# Nanobody substitutions against a PrcB C-terminal domain-containing protein

Target, a PrcB C-terminal domain-containing protein from Flavobacteriaceae: MILIAHDEYSGISEYETMVIRDAKSLNKFYAKINRTRKPGLPVPTLDFSKEIVLVVCLGEQKGKKLLTLSSNEETENEVSVSIEMVDSDEVEKDKVQYVSYPFYIYKIPHTSKTINFEKIGW

Starting nanobody, numbered sequentially along the chain: QLQLVESGGGLVQAGGSMRLSCAASGFIVTPVMGWHRQAPGKQRELVAKIYLDYTDYDDSVKGRFTISRDNTKNTVYLQMNSLKVEDTAVYYCAAYSYFRRKRRDYWGQGTQVTVSS

A model of the two together, with the target as the first chain:
Amino acid sequence: MILIAHDEYSGISEYETMVIRDAKSLNKFYAKINRTRKPGLPVPTLDFSKEIVLVVCLGEQKGKKLLTLSSNEETENEVSVSIEMVDSDEVEKDKVQYVSYPFYIYKIPHTSKTINFEKIGW
Amino acid sequence: QLQLVESGGGLVQAGGSMRLSCAASGFIVTPVMGWHRQAPGKQRELVAKIYLDYTDYDDSVKGRFTISRDNTKNTVYLQMNSLKVEDTAVYYCAAYSYFRRKRRDYWGQGTQVTVSS
């Protein structure tokens, strides 16, 4: 599991997770977050026969947020992904004064299993 | 589980350069990674850390060392320039994971860096 992109402004005000399995869907997500950008953020290039994309949008937050993602449990049909937000005190106390809408993009090896996201601690 | 593998250590003359690499593998993506070092008879000390677009350095290495991260890999680099004899230490890659607000640290086995005059 690899973090491949992040930004402080998604334009998405709600907590949202997505599993993206093709380039068309990835381009659609980037079209949404790039709606008000000049220039827009670059769309990552992936081989979706070998990899899929996980997206985490945190909604409105105060300042930058850091995430630990882990996939500790896998059943025959599901992969559980735990998402834990790092407290601003652990990373950057004095710079956490502004409103942000962070999003995070990860790649994992291809799977047809259902991805189940669990928020930990918020 | 997260595994950290350092590479790039060795012997170098003072004033020289060296690049350390740390490859992370496993089912955890940690937000903060860094390098620590331990000289003989001293405590392990932070050298540099990186999280998102932020970097933080110990004052003794500012302007000489650069930490970087490959966004397409779980790999962190330490470029060490203008090396001094006092930089001689075992260098450890570190990653910091948080689980229910409890910090869990992951360490590599360490790589020796020896700077000779």

All structures and binding changes here are computed predictions, not measurements.

## CDR2 and the target's loops

Q: Could changing the binder's Tyr51 to Arg boost binding?

A: No, predicted binding falls. Tyr51 rests against target Leu66 and Val91 and hydrogen-bonds to the Val91 backbone. The Arg variant cannot be placed reliably, so the cause is uncertain.

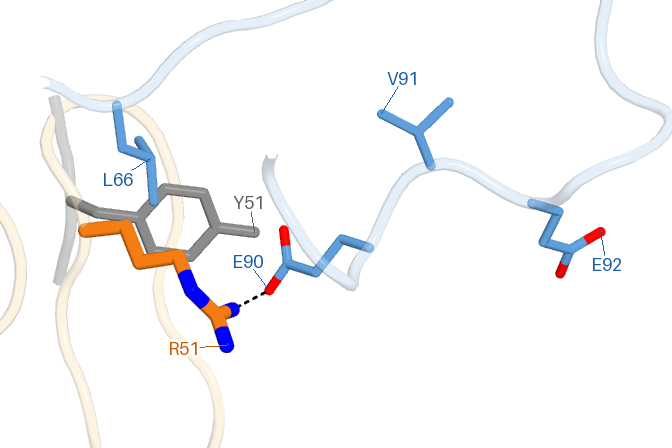
Tyr51 to Arg, with the old side chain gray, the new one orange, and target residues including Leu66 and Val91 blue. Only one of the repeated predictions is pictured each time, with dashes for its possible hydrogen bonds; the text counts only contacts that most of the models share.

Q: Judge Tyr51 to Lys with Tyr54 to Asp: does binding drop?

A: No, predicted binding climbs sharply, and this design becomes the parent sequence. Lys51 keeps target Leu66 but loses Val91. Tyr54 lay against target Lys64 and Lys95, whereas Asp54 forms a salt bridge with Lys64, replacing the one from binder Asp53. This charge pairing may help, though the design cannot separate the two substitutions.

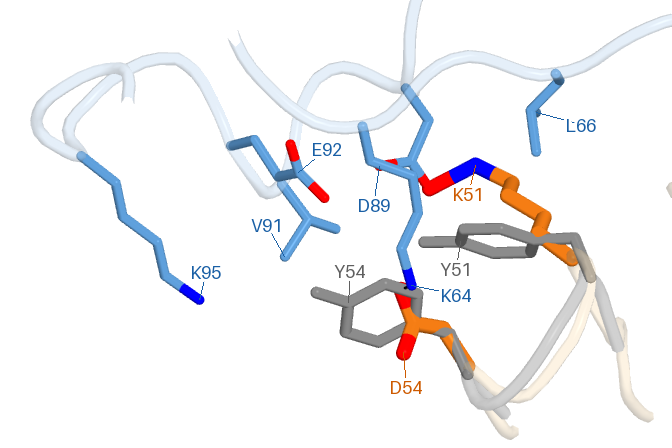
Tyr51 to Lys and Tyr54 to Asp, with target Lys64, Leu66, Val91 and Lys95.

## CDR1 and CDR2 along the target's strand

Q: Does Val29 to Leu, in CDR1, reduce the binder's affinity?

A: No, predicted affinity stays about level, and Val remains. Both residues touch target Met1 and Tyr106 and share a backbone hydrogen bond with Leu69. Leu also reaches target Ile2 and Leu3, without evident benefit.

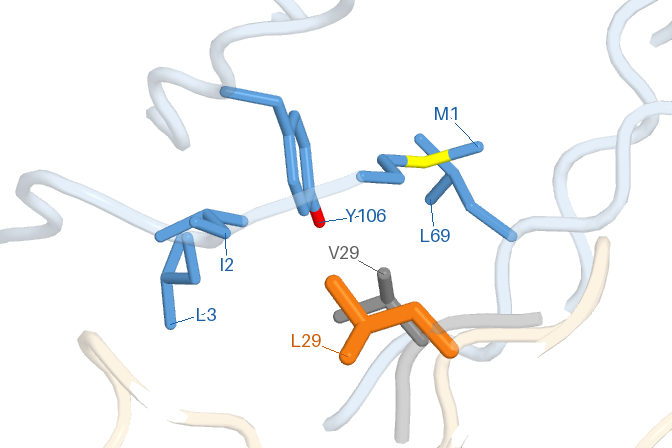
Val29 to Leu, with target Met1, Ile2, Leu3, Leu69 and Tyr106.

Q: Does Lys51 to Arg with Asp53 to Ser compromise recognition of the target?

A: Yes, modelled recognition suffers. Arg51 still touches target Leu66 and adds a hydrogen bond to the Glu90 backbone. Asp53 grazed target His6, while Ser53 has no lasting partner. These contacts do not explain the decline.

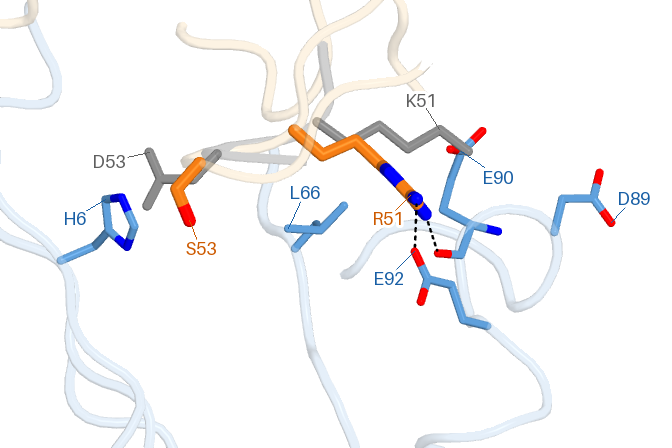
Lys51 to Arg and Asp53 to Ser, with target His6, Leu66 and Glu90.

Q: Could Phe27 to Tyr strengthen binding?

A: No, binding is predicted to stay about the same, and Phe is kept. Either residue hydrogen-bonds to target Ser71 backbone to backbone, so the added hydroxyl probably has little to do.

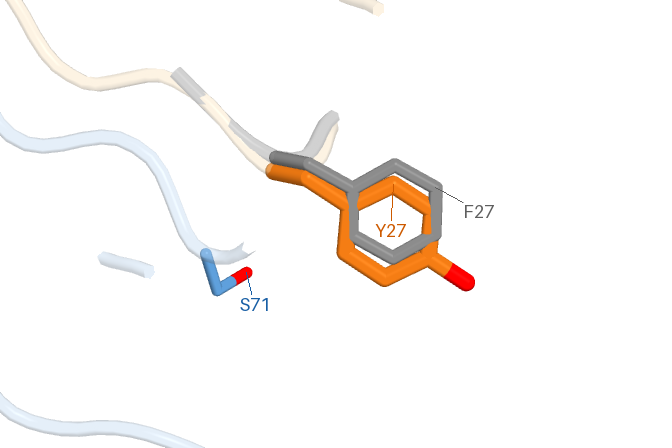
Phe27 to Tyr, with target Ser71.

Q: Judge Gly26 to Ala with Phe27 to Tyr: does binding drop?

A: Yes, predicted binding drops steeply. In the parent sequence, Gly26 brushes target Met1 and Phe27 bonds to the Ser71 backbone, but the variant has no dependable placement. Since Tyr27 alone is tolerated, suspicion falls on Ala26, which may restrict a backbone shape that glycine allows.

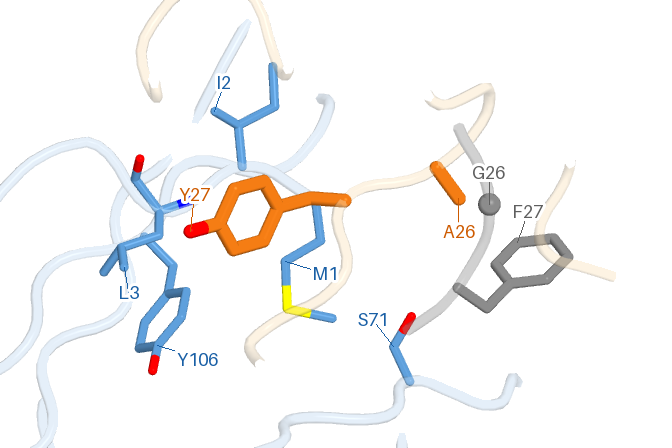
Gly26 to Ala and Phe27 to Tyr, overlaid on the parent's pose, with target Met1 and Ser71.

Q: Does Thr30 to Asp with Lys51 to Phe reduce affinity?

A: Yes, it greatly reduces predicted affinity. Thr30 lightly touches target Leu67 and Thr68, and Lys51 lies against Leu66. The model finds no convincing arrangement for the variant. A charge beside the target's strand or a rigid ring in CDR2 could be responsible.

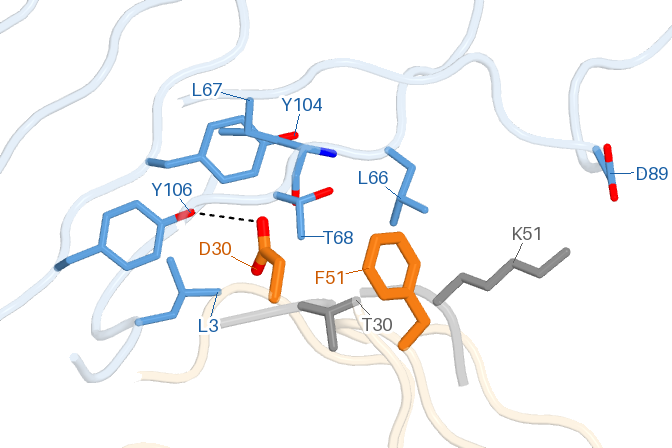
Thr30 to Asp and Lys51 to Phe, with target Leu66, Leu67 and Thr68.

Q: Does Gly26 to Ser with Leu52 to Phe compromise recognition?

A: Yes, severely, according to the prediction. Gly26 sits at the edge of target Met1, and Leu52 nestles against His6 and Leu66. The variant's position is unresolved. Losing glycine's flexibility or crowding CDR2 might explain the result, but neither substitution is isolated.

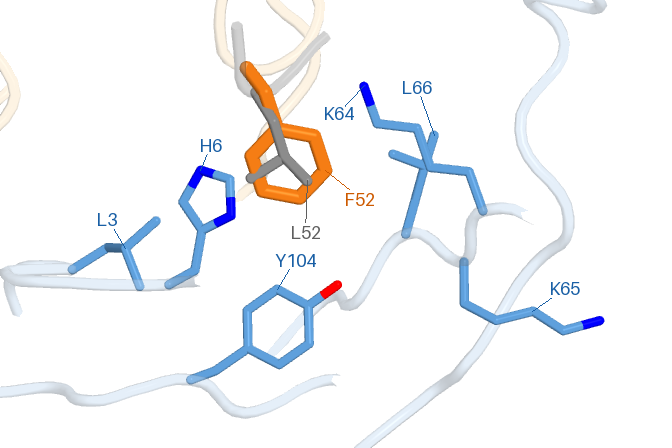
Leu52 to Phe, with target His6, Lys64 and Leu66.

## CDR3 near target Glu84 and CDR1 near target Tyr106

Q: Could Arg100 to Asn, in CDR3, boost binding?

A: No, it is expected to weaken binding. Asn keeps the backbone hydrogen bond to target Glu84 but loses the salt bridge to Glu118. That acidic partner probably favors a long, positive side chain.

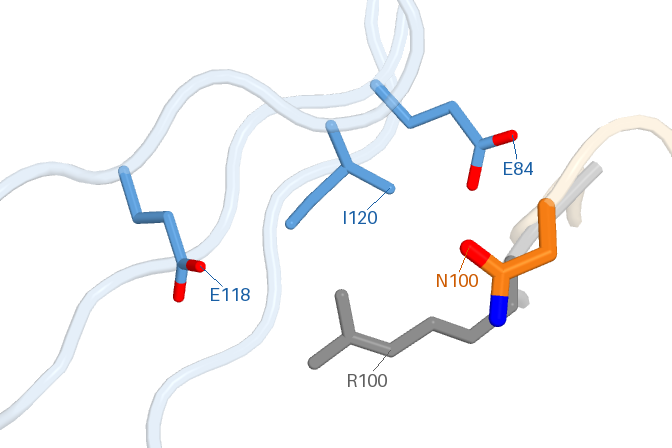
Arg100 to Asn, with target Glu84, Glu118 and Ile120.

Q: Judge the Val29 to Met design: does binding drop?

A: Yes, computed binding drops a long way. Met retains Val's contacts with target Met1, Leu69 and Tyr106 and adds Ile2 and Leu3, while neighboring CDR1 residues gain contacts too. Leu reaches the same residues without penalty, so the contacts leave this loss unexplained.

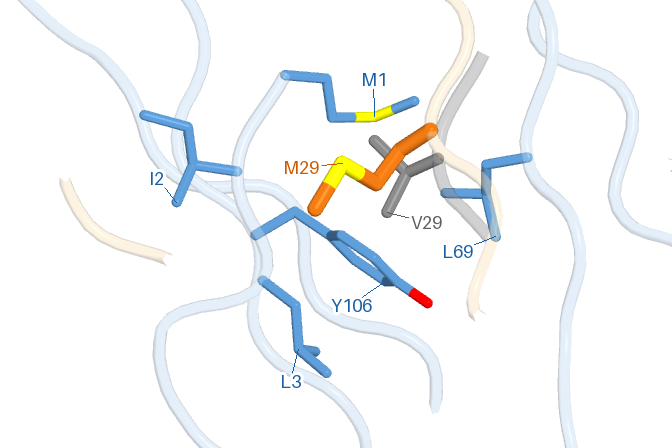
Val29 to Met, with target Met1, Ile2, Leu3, Leu69 and Tyr106.

Q: Does Tyr98 to Val, in CDR3, reduce affinity?

A: No, it raises predicted affinity, and this design becomes the parent sequence. Tyr98 lay against target Glu84 and Val86. Val98 keeps Glu84, while binder Val32 now meets Val86. The smaller side chain may let CDR1 settle against that hydrophobic residue.

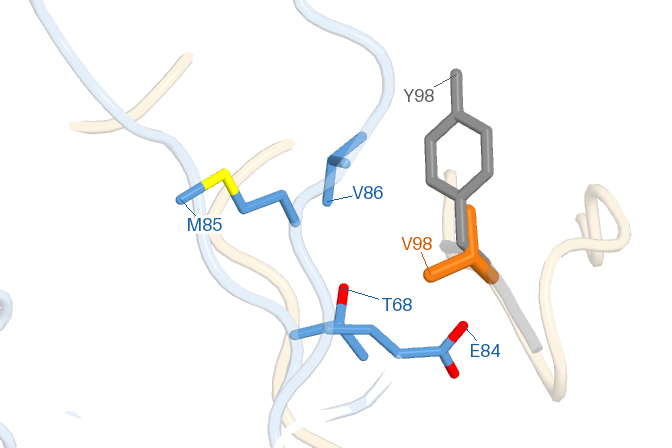
Tyr98 to Val, with target Glu84, Met85 and Val86.

## CDR2 around target Lys64

Q: Does Leu52 to Thr compromise recognition?

A: Yes, predicted recognition is badly compromised. Leu52 fits against target His6, Lys64 and Leu66, whereas the Thr variant cannot be positioned with confidence. A shorter, polar side chain probably covers this patch poorly.

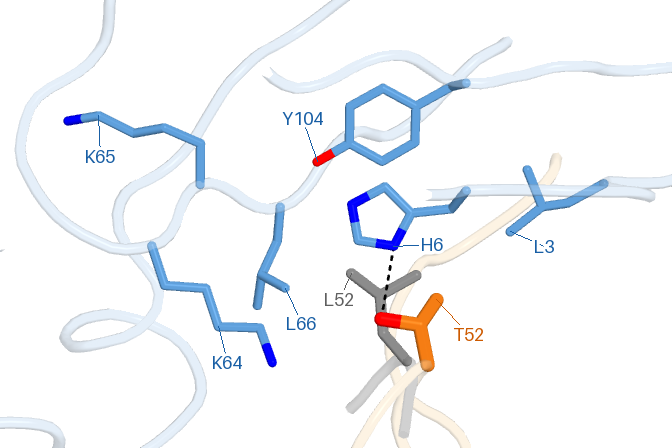
Leu52 to Thr, with target His6, Lys64 and Leu66.

Q: Could Asp54 to Tyr boost binding?

A: No, it lowers modelled binding. The salt bridge to target Lys64 disappears, and Tyr finds no stable contact. This reversal isolates position 54 and suggests that Asp contributes to the earlier gain from the paired substitutions.

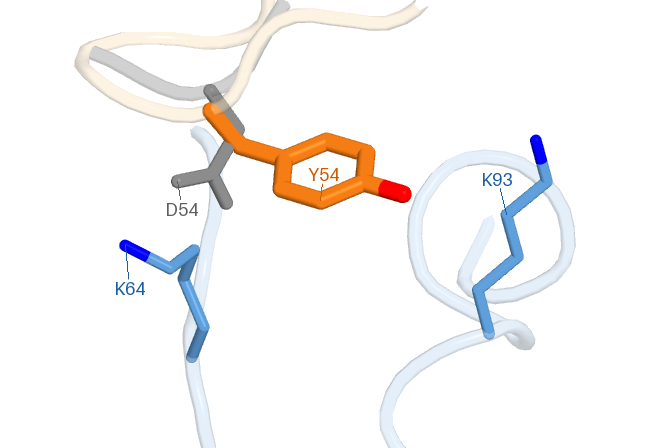
Asp54 to Tyr, with target Lys64 and Lys93.

## CDR1 and CDR3 around target Ser70 and Val86

Q: Judge the Ile28 to Arg design: does binding drop?

A: Yes, predicted binding falls sharply. Ile28 leans on target Ser70, between CDR1's two backbone hydrogen bonds to the strand. The Arg variant yields no trustworthy complex, so disruption of that pairing by a long, charged side chain is only a possibility.

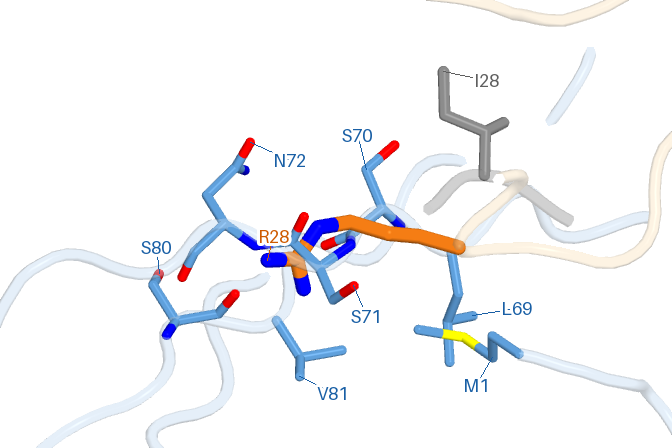
Ile28 to Arg, overlaid on the parent's pose, with target Leu69, Ser70 and Ser71.

Q: Does Thr30 to Leu reduce affinity?

A: Yes, computed affinity is much lower. Thr30 skims target Leu67, Thr68 and Val86, while Leu skims only Thr68. Binder Val32 also loses target Val86, and binder Leu52 loses Lys64. The bulkier residue may shift the loops around it.

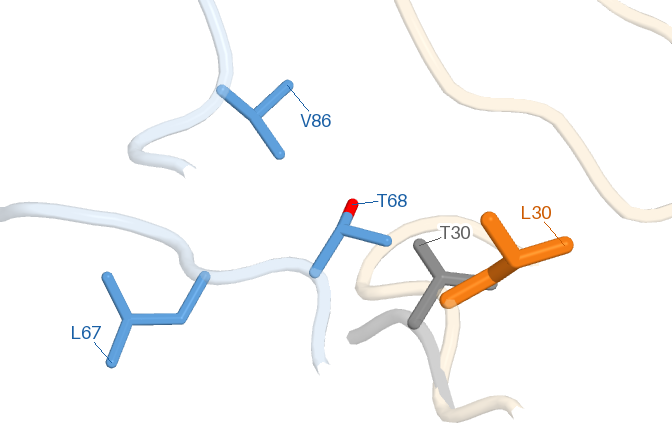
Thr30 to Leu, with target Leu67, Thr68 and Val86.

Q: Does Val98 to Tyr with Phe99 to Arg compromise recognition?

A: Yes, predicted recognition weakens. Position 98 trades target Glu84 for Val86 and Asp87. Phe99 only grazed Glu84, and Arg99 grazes Glu84 and Ser70. The result agrees with the earlier preference for Val98, although Arg99 may also contribute.

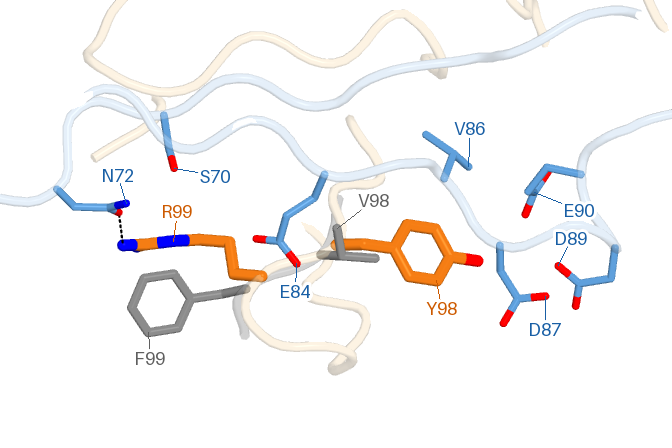
Val98 to Tyr and Phe99 to Arg, with target Ser70, Glu84, Val86 and Asp87.

## The whole interface

The best design carries Tyr51 to Lys, Tyr54 to Asp and Tyr98 to Val. Its predicted binding is far better than the starting nanobody's, and its interface is modelled with moderate confidence.

Final sequence: QLQLVESGGGLVQAGGSMRLSCAASGFIVTPVMGWHRQAPGKQRELVAKIKLDDTDYDDSVKGRFTISRDNTKNTVYLQMNSLKVEDTAVYYCAAYSVFRRKRRDYWGQGTQVTVSS

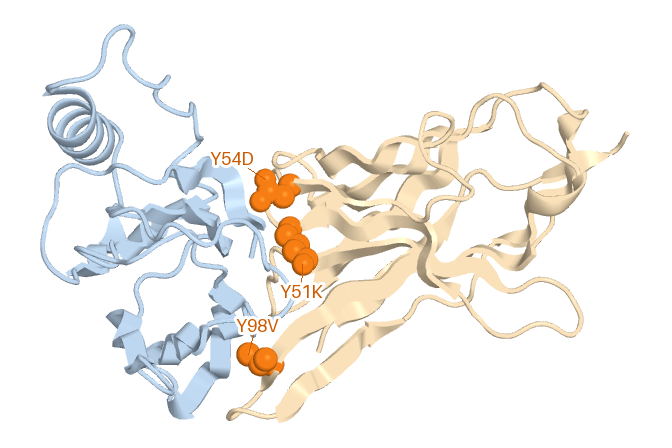
The final complex, with the target pale blue, the binder pale orange, and side chains that differ from the start as orange spheres.

In CDR1, the predictions favor backbone pairing from binder positions 27 and 29 to target Ser71 and Leu69. Position 27 accepts Phe or Tyr, and position 29 accepts Val or Leu. Ile28 and Thr30 are worth keeping, as Gly26 probably is, while Pro31 and Val32 supply hydrophobic contact with target Leu66, Leu67 and Val86.

In CDR2, they favor hydrophobic Leu52 against target His6 and Leu66, and acidic Asp54 opposite Lys64. In the final model, binder Lys51 touches Leu66 and joins binder Lys49 and Arg103 in salt bridges to target Glu90, though its benefit is never isolated. In CDR3, they favor compact Val98 and positive Arg100 facing target Glu118, with the backbones of binder Arg100 and Arg101 bonded to Glu84.

The predictions argue against Arg at 28 or 51, Met at 29, Leu at 30, Thr at 52, Tyr at 54 or 98, and Asn at 100. Overall, they favor matched charges and side chains sized to their sites, and extra contacts alone do not ensure better predicted binding.